Interviewer: The target is a RusA family crossover junction endodeoxyribonuclease: MSVRRGKYVVANNADKLYSWRQDVAARALEHLPESWNKEAPVSLRCEFVFPRPKGHFSTAKGRTHETVPSAPIHHIVPPDNDKLVRAVGDALSVTRAVLRDDSLIVSIHSLKRYARHDEPVGTTITVTALDS

The starting antibody Fv, numbered sequentially along each chain, is: VH: EVQLVQSGAEVKKPGASVKVSCKASGYNVSDRGMHWVRQAPGQGLEWIGYILPILGRITYRRKFQGRVTMTADTSTSTVYMELSSLRSEDTAVYYCARFKGGASALGYWGQGTLVTVSS VL: DVQVTQSPSSLSASVGDRVTITCRSSQSLLNVLGKNLLSWYLHKPGKAPQLLIYEASNRASGVPDRFSGSGSGTDFTLTISSLQPEDFATYYCQQSFSLVWTFGQGTKVEIK

This is the structural model for those sequences.
């Protein structure tokens, strides 16, 4: 059962991280199915979409949306994917709102990447209840 | 079954306050956001804001900031919306509404509460 | 704030007619999972609003098949394929893409 979608930028200080976790939890609660069981085991799928730095793009007039050949395809700089996933797990279990405990997450699929042309940046979180 | 039952109609004078209740049943009122929407005579639907009790999270539309207060009493399964410094243009039917799980939309609605502001 | 604007403001139609209402958003409502966060509601005097369509094209439970939603991004349409006497009401689109939700101004459908 897939539940939660949203766009977030991961903060790198305590105040921004607290606000980010609150936003994730609130959006998750708005989209939970009526029969959601906070104690069911779940699988977690995350997609973290980051803005591509300006230095990766062509400066040629009319081509500024195109990346230069030396720009990396993959997002290979901080923040670390495993730390992003931990932040999502914490957000989903804050006050036991979506998950009673983040130990209920039995499988994880996660990708961090750059946004495509005209693609909005943000985080997509899918929580799927498994049979219990 | 989810049900939202609101308090009865109110008549108020300009400058007064009104507090509308929304009693929820069929779920734990702490676990889901409660939205408030109004419709003034001859006007469309207007979103006021929401409260998500388990997180202590409240968001108001900027137009109502400073005049609206939303609270929840989980022991009575009731959410409240209080609007202060009432004006004649605040005459409206006020609805509480809840997000329907699995959808990005308000699927459960209270019956509405008419608030009349007249001198 | 994300604005949604409906057209027309009102219309008159006969029972059996096909009715089309449009909703345009000031920015795209399409999320990264390919879902358009746009809903349609029906509202009759003296009754609570009723959800008709969510995520642009999904009918809510109990909504008759004559109601359909379509569109993506910024342009959305509600269609009533064969208007019935119980369908005269005011219809609203609503975006839930942002944290501050907004409704369209409404479209009043009157029976000739």
């Amino acid at each position: 059962m897939s539940v939660r979608r949203g766009k977030y930028v991961v903060a790198n200080n305590a105040d921004k991280l607290y606000s980010w976790r609150q936003d994730v939890a609130a959006r998750a609660l708005e989209h939970l199915p009526e029969s959601w069981n906070k104690e069911a085991p779940v699988s977690l799928r995350c997609e973290f979409v980051f803005p591509r730095p300006k230095g990766h793009f062509s400066t040629a007039k009319g081509r500024t949306h195109e990346t230069v050949p030396s720009a990396p395809i993959h997002h290979i700089v901080p923040p670390d994917n495993d730390k992003l996933v931990r932040a999502v797990g914490d957000a989903l279990s804050v006050t036991r709102a979506v998950l009673r405990d983040d130990s209920l997450i039995v499988s994880i699929h996660s990708l961090k990447r750059y946004a495509r042309h005209d693609e909005p940046v943000g985080t997509t979180i899918t929580v799927t209840a498994l049979d219990s | 079954e989810v049900q939202l039952v609101q308090s009865g109609a109110e008549v108020k004078k300009p400058g007064a306050s009104v507090k509308v209740s929304c009693k929820a049943s069929g779920y734990n009122v702490s676990d889901r956001g409660m939205h408030w929407v109004r419709q003034a005579p001859g006007q469309g639907l207007e979103w006021i804001g929401y409260i998500l009790p388990i997180l202590g999270r409240i968001t108001y539309r900027r137009k109502f900031q400073g005049r609206v207060t939303m609270t929840a009493d989980t022991s009575t399964s009731t959410v409240y919306m209080e609007l202060s410094s009432l004006r004649s243009e605040d005459t409206a039917v006020y609805y509480c509404a809840r997000f329907k799980g699995g959808a990005s939309a308000l699927g459960y609605w209270g019956q509405g509460t008419l608030v009349t502001v007249s001198s | 704030d994300v604005q949604v604007t409906q057209s027309p403001s009102s219309l008159s139609a006969s029972v059996g007619d096909r009715v089309t209402i449009t909703c345009r958003s000031s920015q795209s409502l399409l999320n990264v999972l390919g879902k358009n966060l746009l809903s349609w509601y029906l509202h009759k005097p003296g009754k609570a609003p009723q959800l008709l369509i969510y995520e642009a094209s999904n009918r809510a439970s109990g909504v008759p098949d004559r109601f359909s939603g379509s569109g993506s991004g910024t342009d959305f349409t509600l269609t009533i394929s064969s208007l019935q006497p119980e369908d005269f009401a005011t219809y609203y689109c609503q975006q839930s893409f942002s944290l501050v939700w907004t409704f369209g101004q409404g479209t009043k459908v009157e029976i000739k």

Designer: All structures and binding effects here are computed, not measured.

Interviewer: Does putting isoleucine in place of Arg32 and valine in place of Tyr108, both heavy-chain, disrupt association with the target?

Designer: Yes, predicted association is severely disrupted. Arg32 hydrogen-bonds to the backbone of target Leu32 and Pro33, while Tyr108 rests against target Glu34. The mutant cannot be placed reliably on the target. Neither new side chain can hydrogen-bond to that loop, but the two mutations' effects cannot be separated.

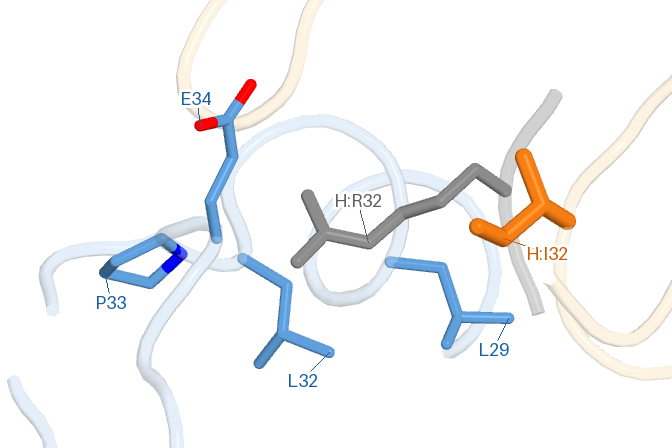
Isoleucine (orange) in place of heavy-chain Arg32 (gray), with target Leu32, Pro33 and Glu34 (blue). Here and below, any dashes link polar atoms that lie close in one sampled model; only those that persist from model to model count as bonds in the text.

Interviewer: How does valine in place of heavy-chain Leu55 affect recognition?

Designer: Predicted recognition suffers. This CDR-H2 leucine lies against Ala25, Ala26 and Leu29 on the target's helix. Valine may be too short for that hydrophobic patch, though the mutant's pose is too uncertain to tell.

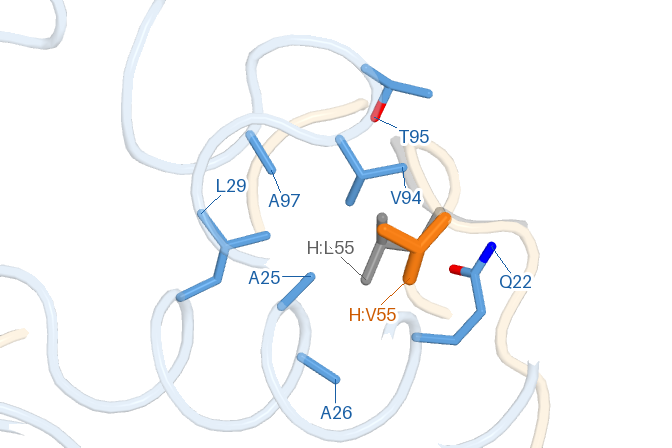
Valine in place of heavy-chain Leu55, with target Ala25, Ala26 and Leu29.

Interviewer: Isoleucine in place of Asp31 and tyrosine in place of Gly33, both heavy-chain: good idea or bad?

Designer: Good idea. Predicted affinity rises sharply, and this becomes the parent. The old CDR-H1 residues hardly engage the target, whereas Ile31 meets target Ala97 and Tyr33 meets target Glu30. Added packing plausibly helps, though neither mutation can take sole credit. The pose also shifts: heavy-chain Arg32 gains a salt bridge to target Glu34, while heavy-chain Phe99 and Tyr108 and light-chain Leu33 lose some packing.

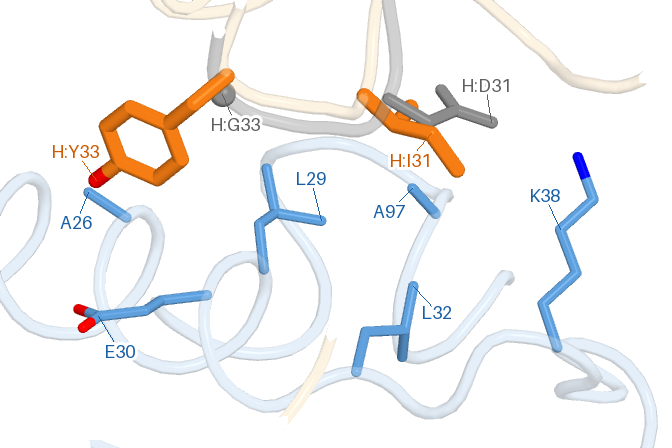
Isoleucine and tyrosine in place of heavy-chain Asp31 and Gly33, with target Leu29, Glu30 and Ala97.

Interviewer: With tyrosine in place of heavy-chain Arg32, would this parent lose its grip?

Designer: Yes, its modelled grip would loosen greatly. Tyrosine hydrogen-bonds to target Glu34, but gives up the salt bridge, the backbone bonds and the packing against target Leu32. A single hydroxyl seems a poor substitute for arginine's several donors.

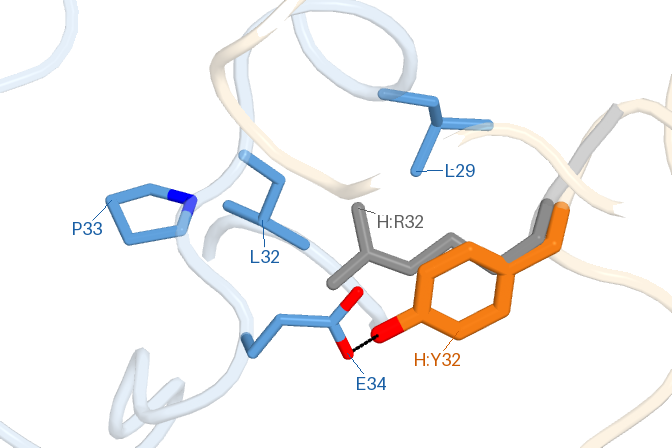
Tyrosine in place of heavy-chain Arg32, with target Leu32, Pro33 and Glu34.

Interviewer: Does arginine in place of heavy-chain Ile54 disrupt association?

Designer: Yes, predicted association weakens. In the parent, this CDR-H2 isoleucine sits against target Thr95. Arginine keeps that contact and adds a hydrogen bond to the threonine's backbone. Perhaps confining a flexible, charged side chain costs more than the bond returns.

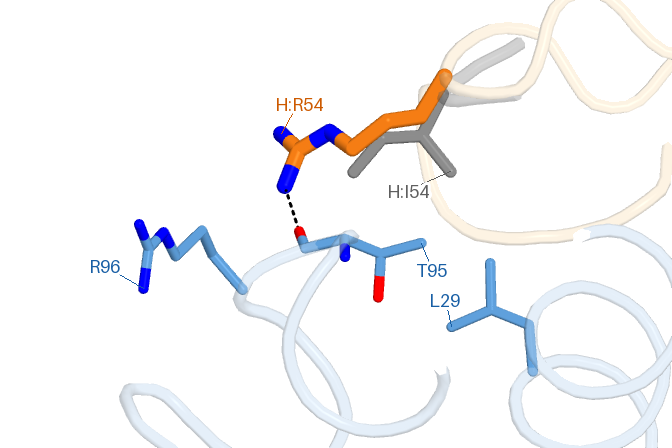
Arginine in place of heavy-chain Ile54, with target Thr95 and Arg96.

Interviewer: What does leucine in place of that same Ile54 do to recognition?

Designer: Recognition is expected to suffer. Leucine also touches target Thr95, so the contacts don't explain the drop. Both results suggest a preference for isoleucine's stiffer, beta-branched shape.

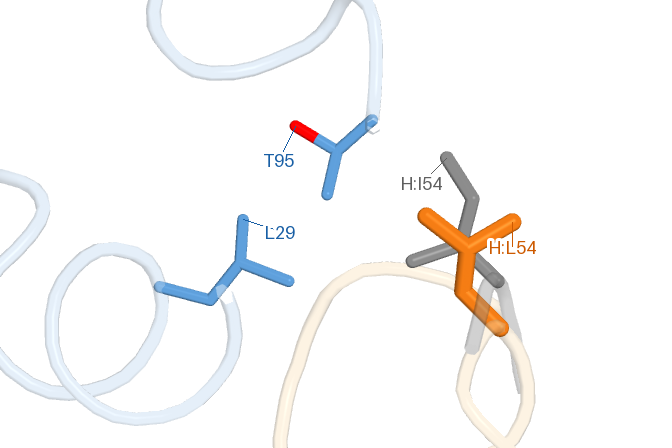
Leucine in place of heavy-chain Ile54, with target Leu29 and Thr95.

Interviewer: Histidine in place of heavy-chain Arg98: good or bad for binding?

Designer: Bad; predicted binding drops steeply. Arg98, in CDR-H3, forms a salt bridge with target Glu34, which the shorter, mostly neutral histidine only grazes. Heavy-chain Arg32 and Gly101 lose their bonds to that glutamate too, so Arg98 probably holds it in position for them.

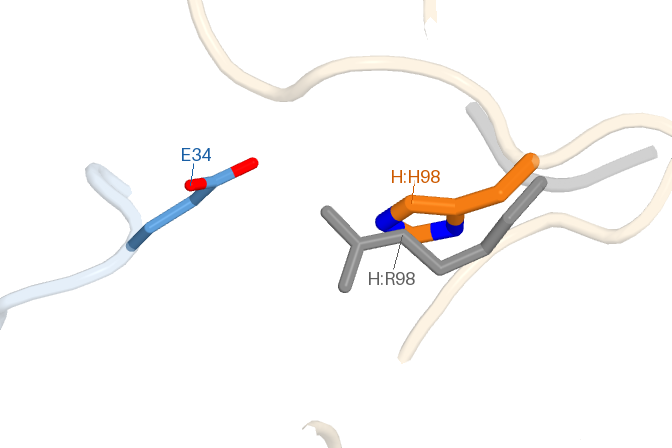
Histidine in place of heavy-chain Arg98, with target Glu34.

Interviewer: Would tyrosine in place of heavy-chain Ile31 loosen the grip?

Designer: Yes, the computed grip would loosen. Both residues lean on target Ala97, so the contacts offer no clear cause. The ring may fit less snugly.

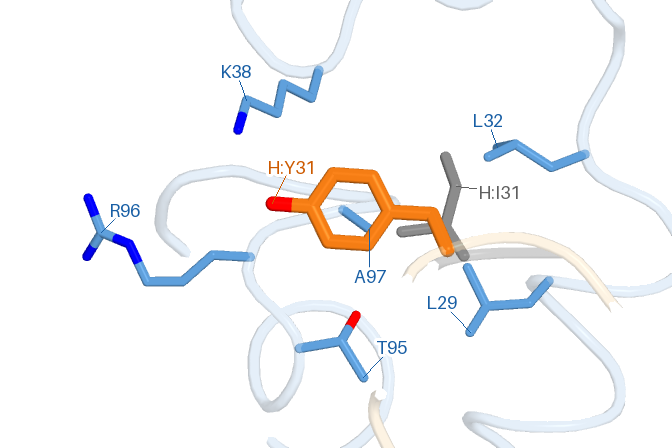
Tyrosine in place of heavy-chain Ile31, with target Leu29, Leu32 and Ala97.

Interviewer: Does lysine in place of heavy-chain Arg32 disrupt association?

Designer: Yes, predicted association is badly disrupted. Lysine retains only the hydrogen bond to target Leu32's backbone. Positive charge alone appears insufficient: like tyrosine, lysine lacks the flat guanidinium group that can bridge neighbouring carbonyls.

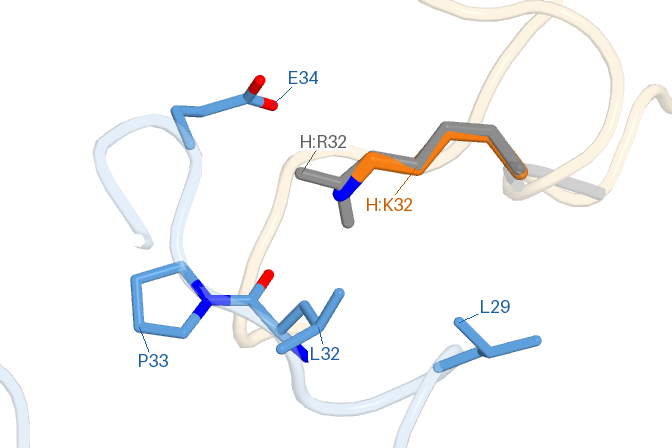
Lysine in place of heavy-chain Arg32, with target Leu32, Pro33 and Glu34.

Interviewer: Can you help me understand how leucine in place of heavy-chain Ile31 affects recognition?

Designer: Modelled recognition suffers, although contact with target Ala97 persists. Since tyrosine also falls short, isoleucine's particular shape may matter more than hydrophobic bulk.

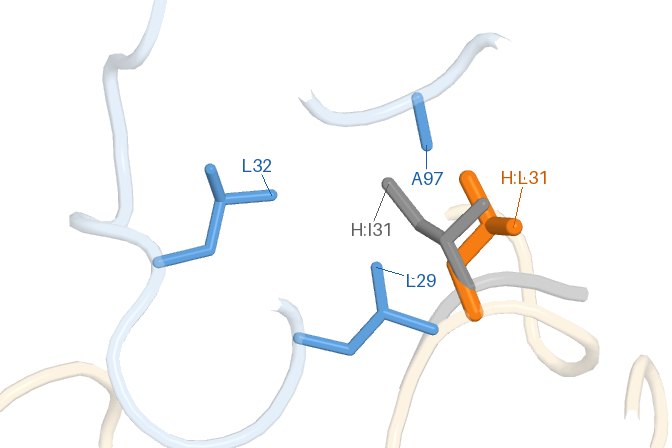
Leucine in place of heavy-chain Ile31, with target Leu29, Leu32 and Ala97.

Interviewer: Glutamine in place of light-chain Val32: good idea or bad?

Designer: Neither, really. Predicted binding holds about steady, and the parent stays. This CDR-L1 valine touches target Arg4 and Pro120. Glutamine trades the Arg4 contact for hydrogen bonds to the backbone of target Pro120 and Val121, which may merely replace bonds to water.

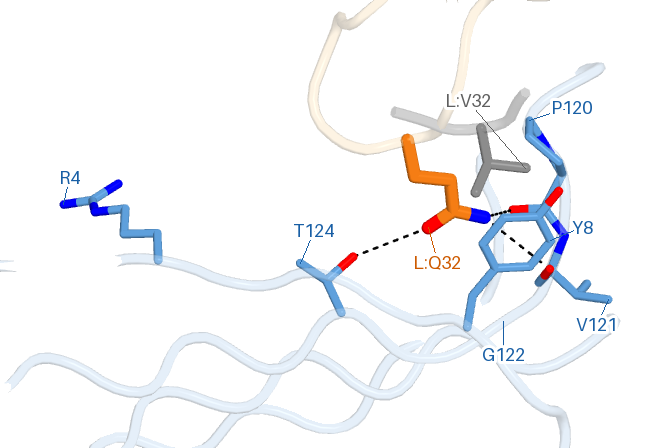
Glutamine in place of light-chain Val32, with target Arg4, Pro120 and Val121.

Interviewer: With glutamate in place of heavy-chain Gly102, would the binder lose grip?

Designer: No, its predicted grip stays much the same, so the glycine is kept. It links CDR-H3 to target Glu30, backbone to backbone. Glutamate instead lies against target Pro33 and Glu34 and bonds to the latter's backbone. Repulsion from Glu34, and the loss of heavy-chain Gly101's bond to it, may cancel those gains.

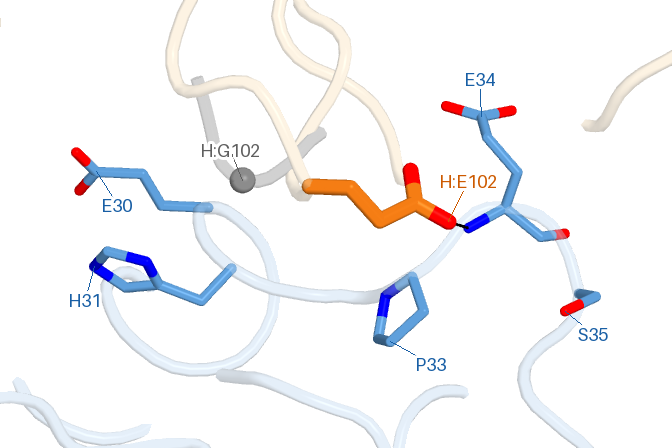
Glutamate in place of heavy-chain Gly102, with target Glu30, Pro33 and Glu34.

Interviewer: Does proline in place of light-chain Val100 disrupt association?

Designer: No, predicted association is promoted, making this the parent. Neither residue makes lasting contact with the target, so the effect is presumably indirect, perhaps through a stiffer CDR-L3. Elsewhere, heavy-chain Tyr108 regains its packing against target Glu34, while heavy-chain Arg32 loses its salt bridge, which therefore seems dispensable.

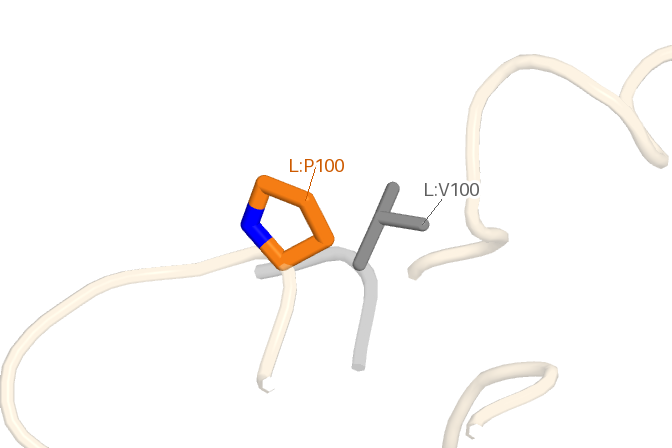
Proline in place of light-chain Val100, with no target residue near enough to show.

Interviewer: What is the effect on recognition of leucine in place of heavy-chain Phe99?

Designer: Predicted recognition improves, and the mutation is kept. Both side chains sit against target Glu30, but heavy-chain Ser104 now hydrogen-bonds to that glutamate. The smaller leucine may let CDR-H3 settle closer.

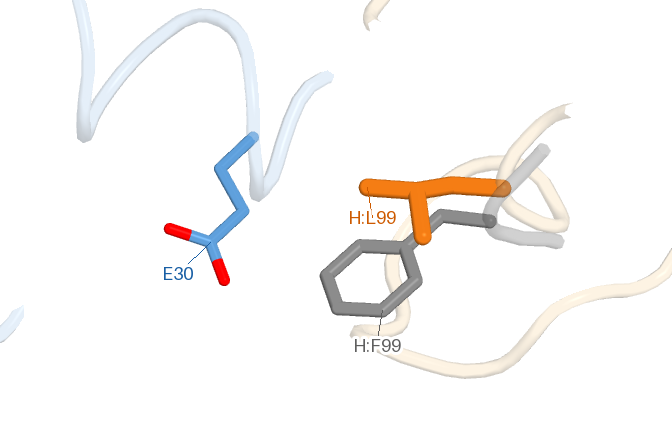
Leucine in place of heavy-chain Phe99, with target Glu30.

Interviewer: Which design comes out best overall?

Designer: The one carrying heavy-chain Ile31, Tyr33 and Leu99 with light-chain Pro100. Its interface is confidently modelled, and it is predicted to bind far better than the start: VH: EVQLVQSGAEVKKPGASVKVSCKASGYNVSIRYMHWVRQAPGQGLEWIGYILPILGRITYRRKFQGRVTMTADTSTSTVYMELSSLRSEDTAVYYCARLKGGASALGYWGQGTLVTVSS VL: DVQVTQSPSSLSASVGDRVTITCRSSQSLLNVLGKNLLSWYLHKPGKAPQLLIYEASNRASGVPDRFSGSGSGTDFTLTISSLQPEDFATYYCQQSFSLPWTFGQGTKVEIK

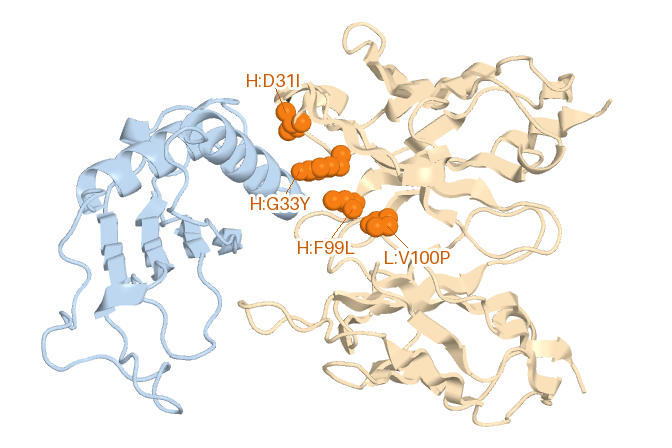
The final complex, with the target pale blue, the binder pale orange and the mutated side chains as orange spheres.

Interviewer: So what does this target want from a binder?

Designer: The predictions favor two heavy-chain arginines on the target's Leu32 to Glu34 loop: Arg32 bonding to its backbone and Arg98 pairing with Glu34. Along the target's helix, they favor heavy-chain Leu55 over the alanines, with heavy-chain Tyr33 and Leu99 against Glu30. Heavy-chain Ile31 and Ile54 suit target Ala97 and Thr95 better than the alternatives tried, and light-chain Pro100 seems to help indirectly.

They argue against replacing either arginine, shortening Leu55, or treating leucine as interchangeable with those isoleucines. Extra hydrogen bonds alone are no assurance of better predicted binding.